My target is the acyl carrier protein from Alphaproteobacteria, possibly just one domain of it: MSCNCIIEFNAAAYIRDRLCATVKHCLGIRVSEVKLGHRLIEDLHCDSIDHVEIAMAIEDRFGIAITDDEAARCSTVADYADLIGDKLKAAFPAAGGAQCAAS
The binder is a nanobody, numbered straight along its chain, and it starts here: EVQLVESGGGLVQTGGSLRLSCTASGSISSFIIIGWYRQVPGTQYELVAGIYMDGTLEYEDSVKGRFTISRDNAKNTLYLQMNSLKPEDTGMYYCAGIQKYTLRSSWGQGTQVTVSS

Predicted complex (target, then binder):
């Protein structure tokens, strides 16, 4: 396996579209639209129950696990997009079991 | 862990076609994304074509219209139909994916595709 392997995983548009749809589904008619810049509390008016539901729906939609600490650090929809992206990028460290650059 | 095994690579002339197959040892529906990656000469793996768990397809721009990805969940098999092949498509092609919840990647050993002028 080459030490120069670099994996580019670009799922940003997929994540954005699916995430916004997931949050919109959780909140339903309470919101007209969901955008990355929306703050969960201030803009979408989520209480603690809504936030738990949203985190669980994200776990189901993206096939990931989100810890309570990770969810607590997400204040905006964009924070969740970054979290999802980071988890997916971390899953793709190197082909063939090699840690490219071992660094 | 689900193991992935590729087949179908080979030598073909420009303008030719190949069909790659990737058979999984377990459920292919267990992946967040599963697809075909190729190693670009020099250093980089890039996604050639992928299927997300919701069925959304993704293709690299240079293969759109020429390559078609598909899957058969009953056979736990992923396919890549490659038409109108160019020398630039030459490379090692890997079937790979990210498994749900564990977020572990699974990679095959690769199958060589060589397109001659």
């Amino acid at each position: 396996m080459s030490c120069n392997c670099i994996i580019e995983f670009n799922a940003a548009a997929y994540i954005r579209d699916r995430l916004c749809a997931t949050v919109k589904h959780c909140l339903g008619i309470r919101v007209s639209e969901v955008k990355l810049g929306h703050r969960l509390i201030e803009d979408l008016h989520c209480d603690s129950i809504d936030h738990v539901e949203i985190a669980m729906a994200i776990e189901d939609r993206f096939g990931i696990a989100i810890t309570d600490d990770e969810a607590a650090r997400c204040s905006t929809v964009a924070d969740y997009a970054d979290l999802i992206g980071d988890k997916l990028k971390a899953a793709f460290p190197a082909a063939g079991g090699a840690q490219c650059a071992a660094s | 862990e689900v193991q992935l095994v590729e087949s179908g690579g080979g030598l073909v002339q420009t303008g030719g076609s190949l069909r790659l197959s990737c058979t999984a040892s377990g459920s292919i529906s267990s992946f967040i994304i599963i697809g075909w990656y190729r190693q670009v000469p020099g250093t980089q793996y890039e996604l050639v074509a992928g299927i997300y768990m919701d069925g959304t397809l993704e293709y690299e721009d240079s293969v759109k219209g020429r390559f078609t990805i598909s899957r058969d969940n009953a056979k736990n098999t992923l396919y890549l139909q490659m038409n109108s092949l160019k020398p630039e498509d030459t490379g090692m092609y890997y079937c790979a994916g990210i498994q749900k919840y564990t977020l572990r990647s699974s990679w095959g050993q690769g199958t060589q595709v060589t397109v001659s002028s």
Everything I show you, structures and outcomes alike, is computed by a model; none of it has been measured in a laboratory.

### Candidate 1: Y52S/D54N/E58Y

Three replacements, all in CDR2. In the starting design, Y52 lies against the target's Y14. D54 also touches Y14 and forms a salt bridge with the target's R18. E58 only grazes the target's N10.

Variant Y52S/D54N/E58Y: predicted affinity, a large loss. The starting design stays the current lead. The model settles on no reliable placement for the three new residues, so we have no new contacts to read. A likely factor is that S52 gives up an aromatic ring and N54 gives up a charge, but the three changes can't be separated.

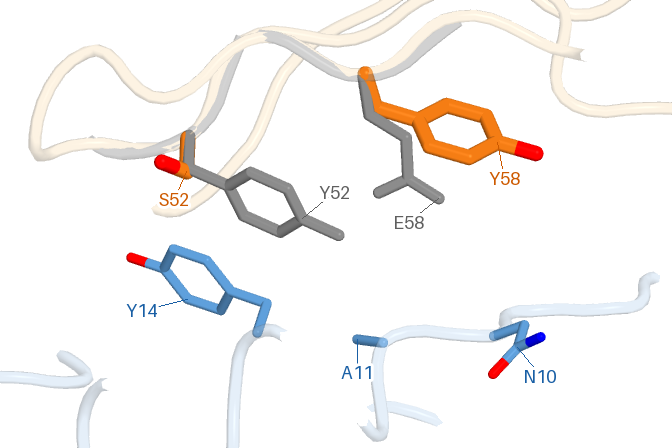
Close-up of Y52S and E58Y, laid onto the earlier design's pose, near the target's N10, A11 and Y14; old side chains are gray, new ones orange and target residues blue. In every panel, a dashed line is a polar contact in that particular model; only those that persist from model to model count as bonds in the text.

### Candidate 2: Y52W

Now position 52 alone. The tyrosine that rests on the target's Y14 becomes tryptophan, a larger aromatic.

The Y52W variant is built from the current lead, and toward the target it is predicted to be much the weaker binder. The lead is unchanged. W52 has no trustworthy position in the model. Aromaticity is kept, so the extra bulk may be what this version of the loop can't accommodate.

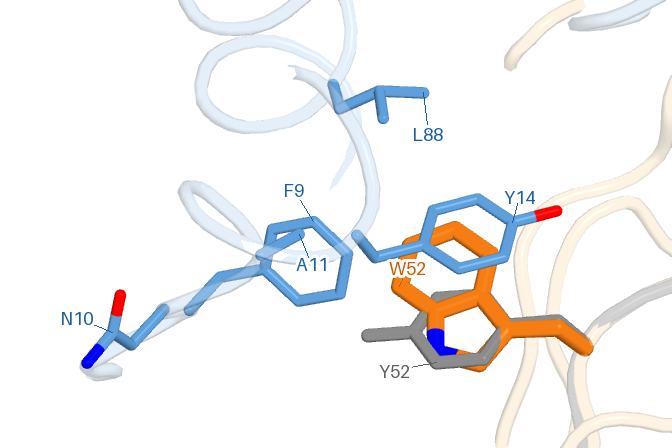
Close-up of Y52W, laid onto the earlier design's pose, with the target's F9, N10, A11, Y14 and L88.

### Candidate 3: D54F/K100Q/S105F

One replacement in CDR2, two in CDR3. D54 holds its salt bridge to the target's R18. K100 sits against the target's G63. S105 hydrogen-bonds to the backbone of the target's A91 and touches F92.

There is reason to expect that D54F/K100Q/S105F makes binding much weaker, and the lead stands. None of the new side chains is placed with confidence. Two charges and a small polar group disappear together, which plausibly hurts, though we can't say which change matters most.

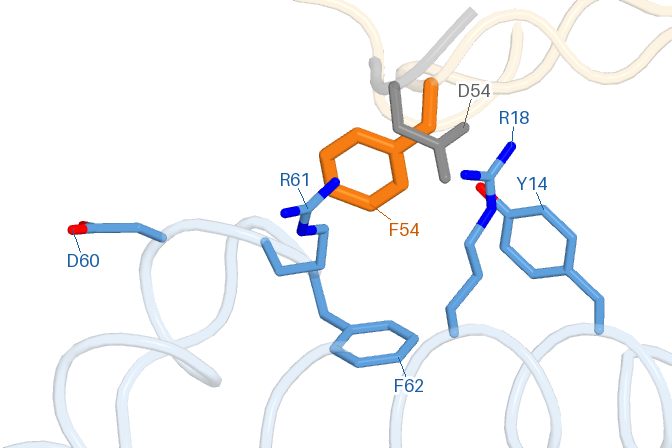
Close-up of D54F with the target's Y14, R18, D60, R61 and F62.

### Candidate 4: T56V

T56, in CDR2, leans on the target's Y14. Valine is about the same size but swaps the hydroxyl for a methyl.

T56V is predicted to make binding no different, so it isn't carried forward. V56 still leans on Y14. Elsewhere, the binder's Y45 gains a hydrogen bond to the backbone of the target's Q99 but leaves A95, and S105 loses its contact with F92. The similar shape of the two side chains probably explains the tie.

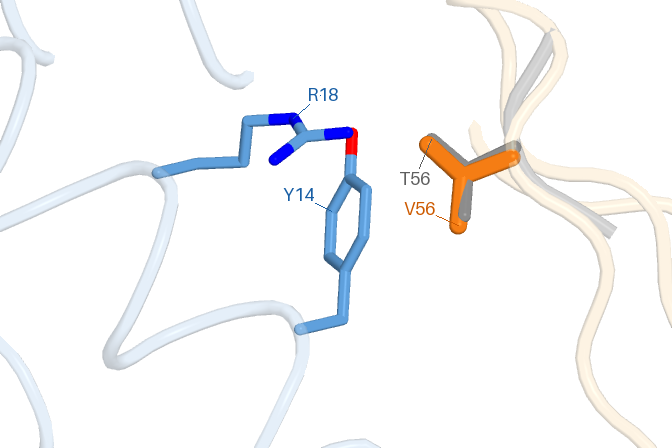
Close-up of T56V with the target's Y14 and R18.

### Candidate 5: M53D

M53 is at the tip of CDR2, brushing the target's D60, R61, F62 and G63. The replacement puts an acid there.

Against the current lead, M53D likely loses on binding, and the lead stays put. The model gives D53 no dependable position. My inference is that a negative charge is unwelcome beside the target's D60, even with R61 close by.

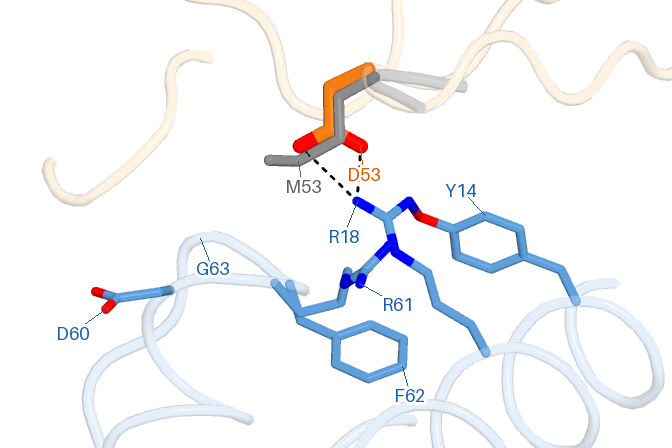
Close-up of M53D with the target's Y14, R18, D60, R61, F62 and G63.

### Candidate 6: Y52L

Back to position 52, where Y52 still lies on the target's Y14. Leucine stays hydrophobic but has no ring.

Given Y52L, the variant is expected to fall far short of the current lead, which remains as it was. L52 can't be placed confidently. Losing the aromatic surface that faces Y14 is a reasonable suspect.

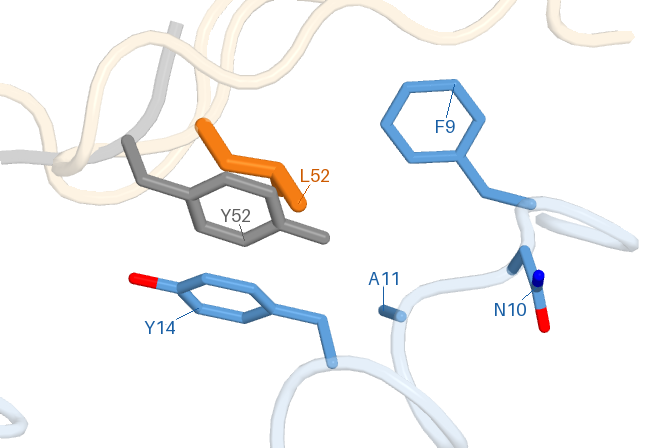
Close-up of Y52L with the target's F9, N10, A11 and Y14.

### Candidate 7: Y101K

Y101, in CDR3, pairs backbone to backbone with the target's G63, while the residue also packs against G63 and I64. Lysine replaces the ring with a flexible, charged chain.

Variant Y101K: predicted affinity, a loss. It is set aside. No confident arrangement emerges for K101. The backbone could in principle still pair, so the likelier cost is the tyrosine's packing.

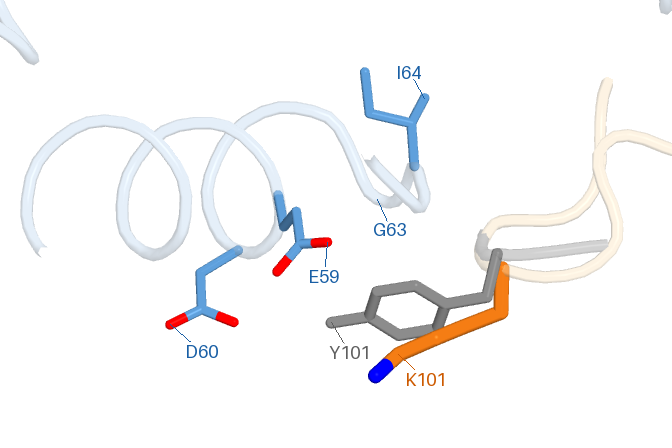
Close-up of Y101K with the target's E59, D60, G63 and I64.

### Candidate 8: I32T/Y52W/D54S

Three replacements again. I32, in CDR1, packs against the target's F62, G63 and L88. Y52 rests on Y14. D54 has the salt bridge to R18.

The I32T/Y52W/D54S variant is built from the current lead, and toward the target it is predicted to be the stronger binder. All three changes are carried forward. T32 now hydrogen-bonds to the backbone of F62. W52 reaches A11, Y14 and L88. S54 trades the salt bridge for a hydrogen bond to Y14, and Y45 loses its contact with A95. The broader reach of W52 may help, yet Y52W failed alone, so its partners seem to matter. Which one does, we can't tell.

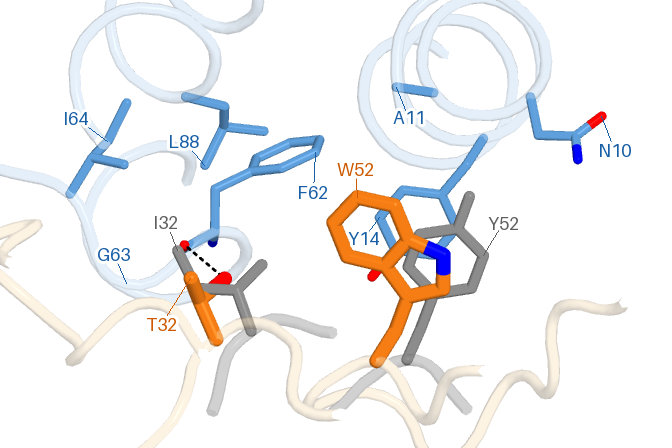
Close-up of I32T and Y52W with the target's N10, A11, Y14, F62, G63, I64 and L88.

### Candidate 9: S54N/Y101L/L103I

S54 hydrogen-bonds to the target's Y14. Y101 pairs with G63 and covers I64. L103, also in CDR3, packs on the target's I64 and K87.

There is reason to expect that S54N/Y101L/L103I makes binding much weaker, so the lead holds. The model is unsure where all three new residues go. Y101L removes a ring, a plausible cost, but this candidate doesn't isolate it.

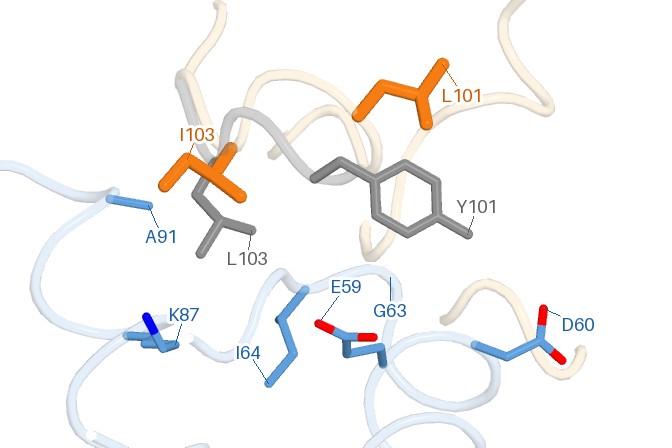
Close-up of Y101L and L103I, laid onto the earlier design's pose, with the target's E59, D60, G63, I64, K87 and A91.

### Candidate 10: S54N

Here is one of those replacements by itself. S54 touches the target's Y14 and hydrogen-bonds to it; asparagine is also polar, but bigger.

S54N is predicted to make binding far weaker, and S54 stays in the lead. N54 gets no reliable placement. Since polarity is kept, size is the natural suspect.

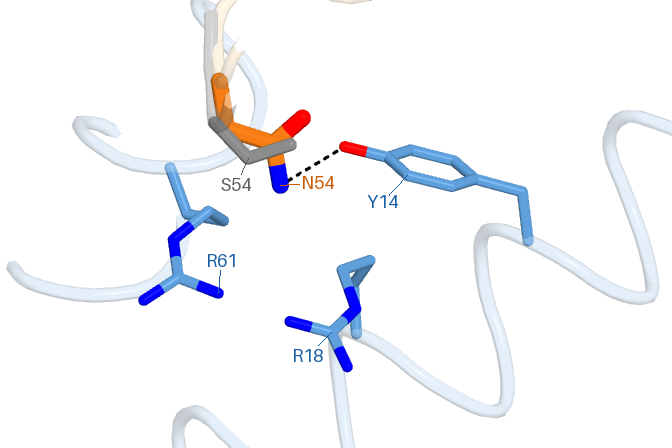
Close-up of S54N with the target's Y14, R18 and R61.

### Candidate 11: E58N

E58, at the far end of CDR2, just grazes the target's N10. Asparagine is shorter and uncharged.

Against the current lead, E58N likely ties on binding, and it isn't adopted. N58 makes the same faint contact with N10. Little is touched before or after, which fits a tie.

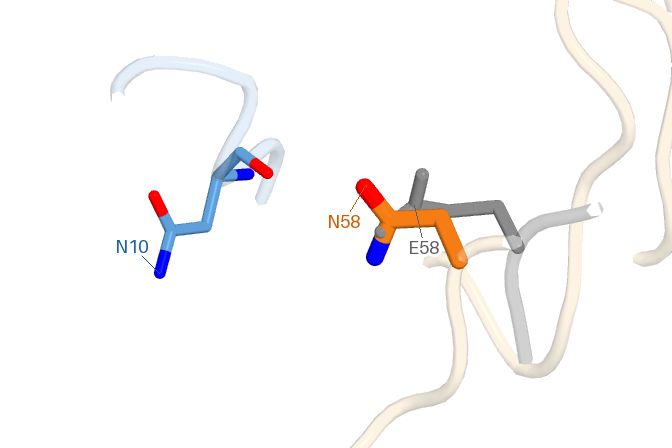
Close-up of E58N with the target's N10.

### Candidate 12: Y101I

Y101 still pairs with the target's G63 and packs on I64. Isoleucine is hydrophobic, but not aromatic.

Given Y101I, the variant is expected to fall far short of the current lead, which keeps its tyrosine. I101 has no confident position. Greasiness alone doesn't seem to replace the ring.

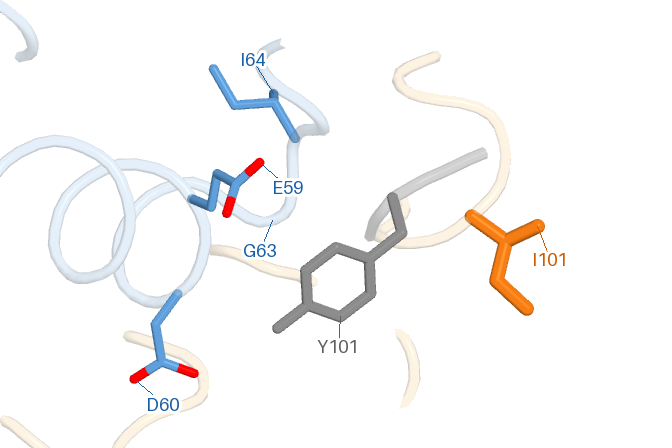
Close-up of Y101I with the target's E59, D60, G63 and I64.

### Candidate 13: T56V

This replacement returns, now beside W52 and S54. T56 is still against the target's Y14.

Variant T56V: predicted affinity, a gain. V56 is carried forward. Its listed contact is the same one, Y14, so the contacts don't explain the improvement. The changed surroundings may be why it no longer merely ties.

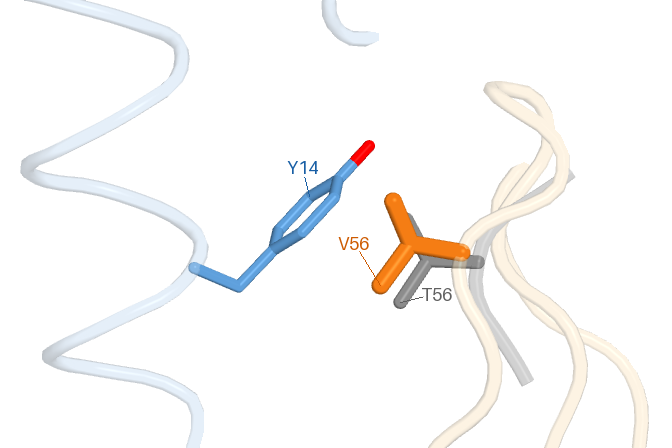
Close-up of T56V with the target's Y14.

### Candidate 14: E58Q

E58 lightly touches the target's N10 and Y14. Glutamine keeps the length and drops the charge.

The E58Q variant is built from the current lead, and toward the target it is predicted to be the stronger binder. Q58 joins the lead. It hydrogen-bonds to the backbone of N10, and nearby the binder's L47 pairs backbone to backbone with the target's E8 and packs on F9. A neutral side chain long enough to reach N10 likely helps.

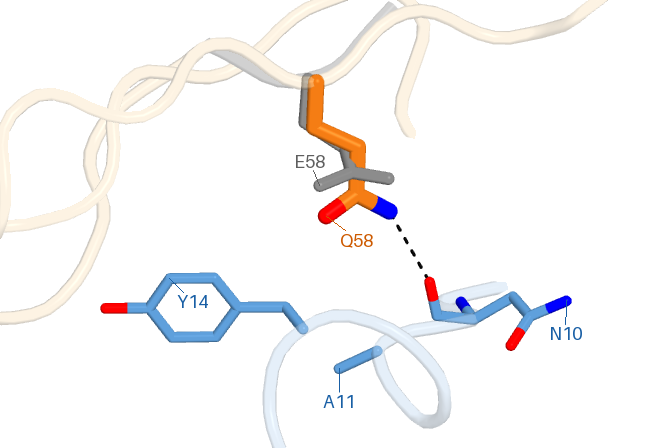
Close-up of E58Q with the target's N10, A11 and Y14.

### Candidate 15: Q58T

Q58 holds that hydrogen bond to the backbone of N10. Threonine is polar but shorter.

There is reason to expect that Q58T makes binding weaker, so Q58 stays. T58 keeps no steady contact with the target, probably because it is too short.

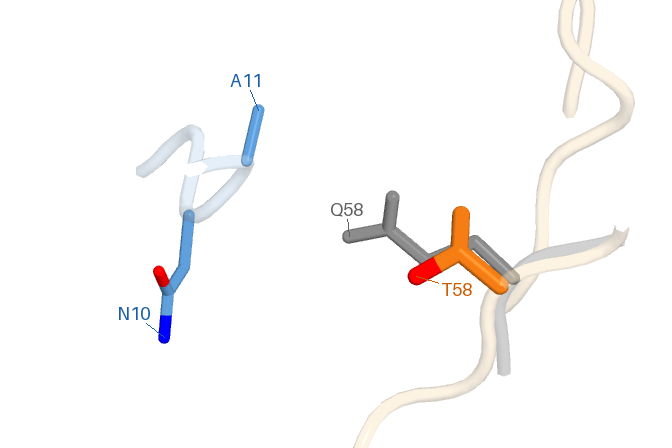
Close-up of Q58T with the target's N10 and A11.

### Candidate 16: K100Y

K100, in CDR3, packs against the target's G63. Tyrosine brings a ring and removes the positive charge.

K100Y is predicted to make binding much weaker, and the lysine remains. The model finds no dependable home for Y100. The lost charge may matter near the target's acidic E59 and D60, although no salt bridge is seen.

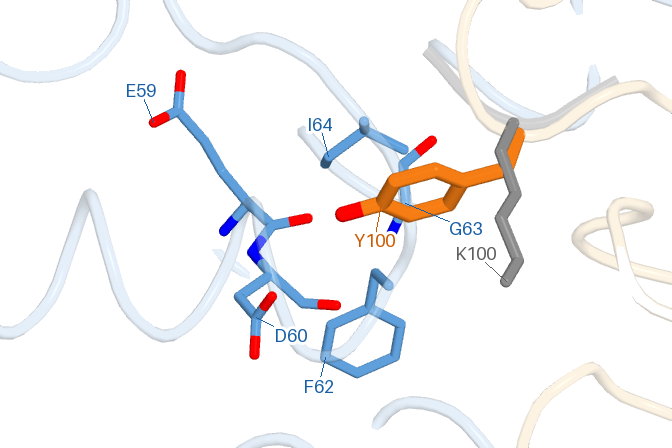
Close-up of K100Y, laid onto the earlier design's pose, with the target's E59, D60, F62, G63 and I64.

### Candidate 17: W52Y

W52 now spans the target's F9, A11, Y14 and L88. This replacement restores the original tyrosine.

Against the current lead, W52Y likely loses on binding, and by a wide margin. Y52 keeps only Y14. The binder's T43 also loses its hydrogen bonds to N4 and I6, and Q44 loses its bond to E8. The smaller ring covering less of the target is the simplest explanation.

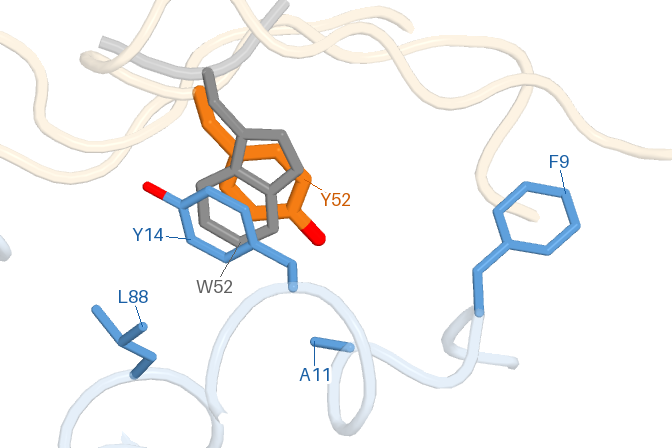
Close-up of W52Y with the target's F9, A11, Y14 and L88.

### Where the lead ends up

The best design is therefore the one from candidate 14, carrying I32T, Y52W, D54S, T56V and E58Q. It is predicted to bind far better than the start: EVQLVESGGGLVQTGGSLRLSCTASGSISSFTIIGWYRQVPGTQYELVAGIWMSGVLQYEDSVKGRFTISRDNAKNTLYLQMNSLKPEDTGMYYCAGIQKYTLRSSWGQGTQVTVSS

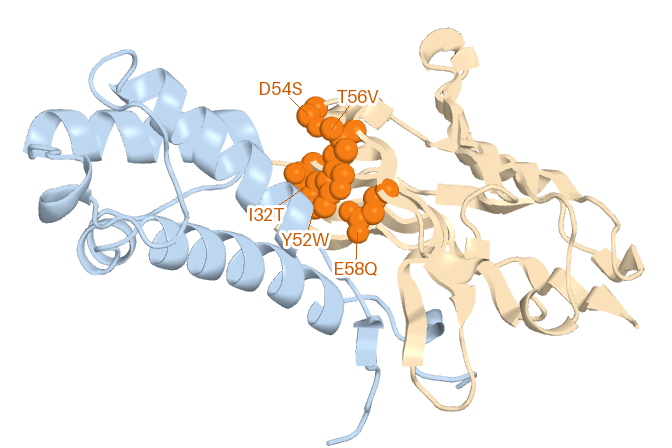
The whole final complex, with the target in pale blue, the binder in pale orange and the side chains that differ from the start as orange spheres.

### What this target wants from a binder

The predictions favor a CDR2 that covers the target's Y14. Position 52 wants a broad aromatic: tryptophan, provided its neighbors suit it, since it failed in the starting design. Position 54 favors small, polar serine over asparagine. Valine suits 56, though its benefit depends on context. Position 58 wants a neutral side chain long enough to reach N10, as glutamine does. Avoid an acid at 53, near D60.

In CDR3, keep tyrosine at 101, against G63 and I64; lysine and isoleucine each lose there, as does a combination containing leucine. Keep lysine at 100 too, though the reason is less clear. L103 and S105 were changed only alongside other residues, so leaving them alone is the cautious choice.

T32 arrived as part of a winning trio, so its own share is unknown. Finally, the framework residues T43, Q44, Y45 and L47 line up along the target's edge from N4 to F9. They were never replaced, but the predictions favor CDR choices that leave those contacts intact.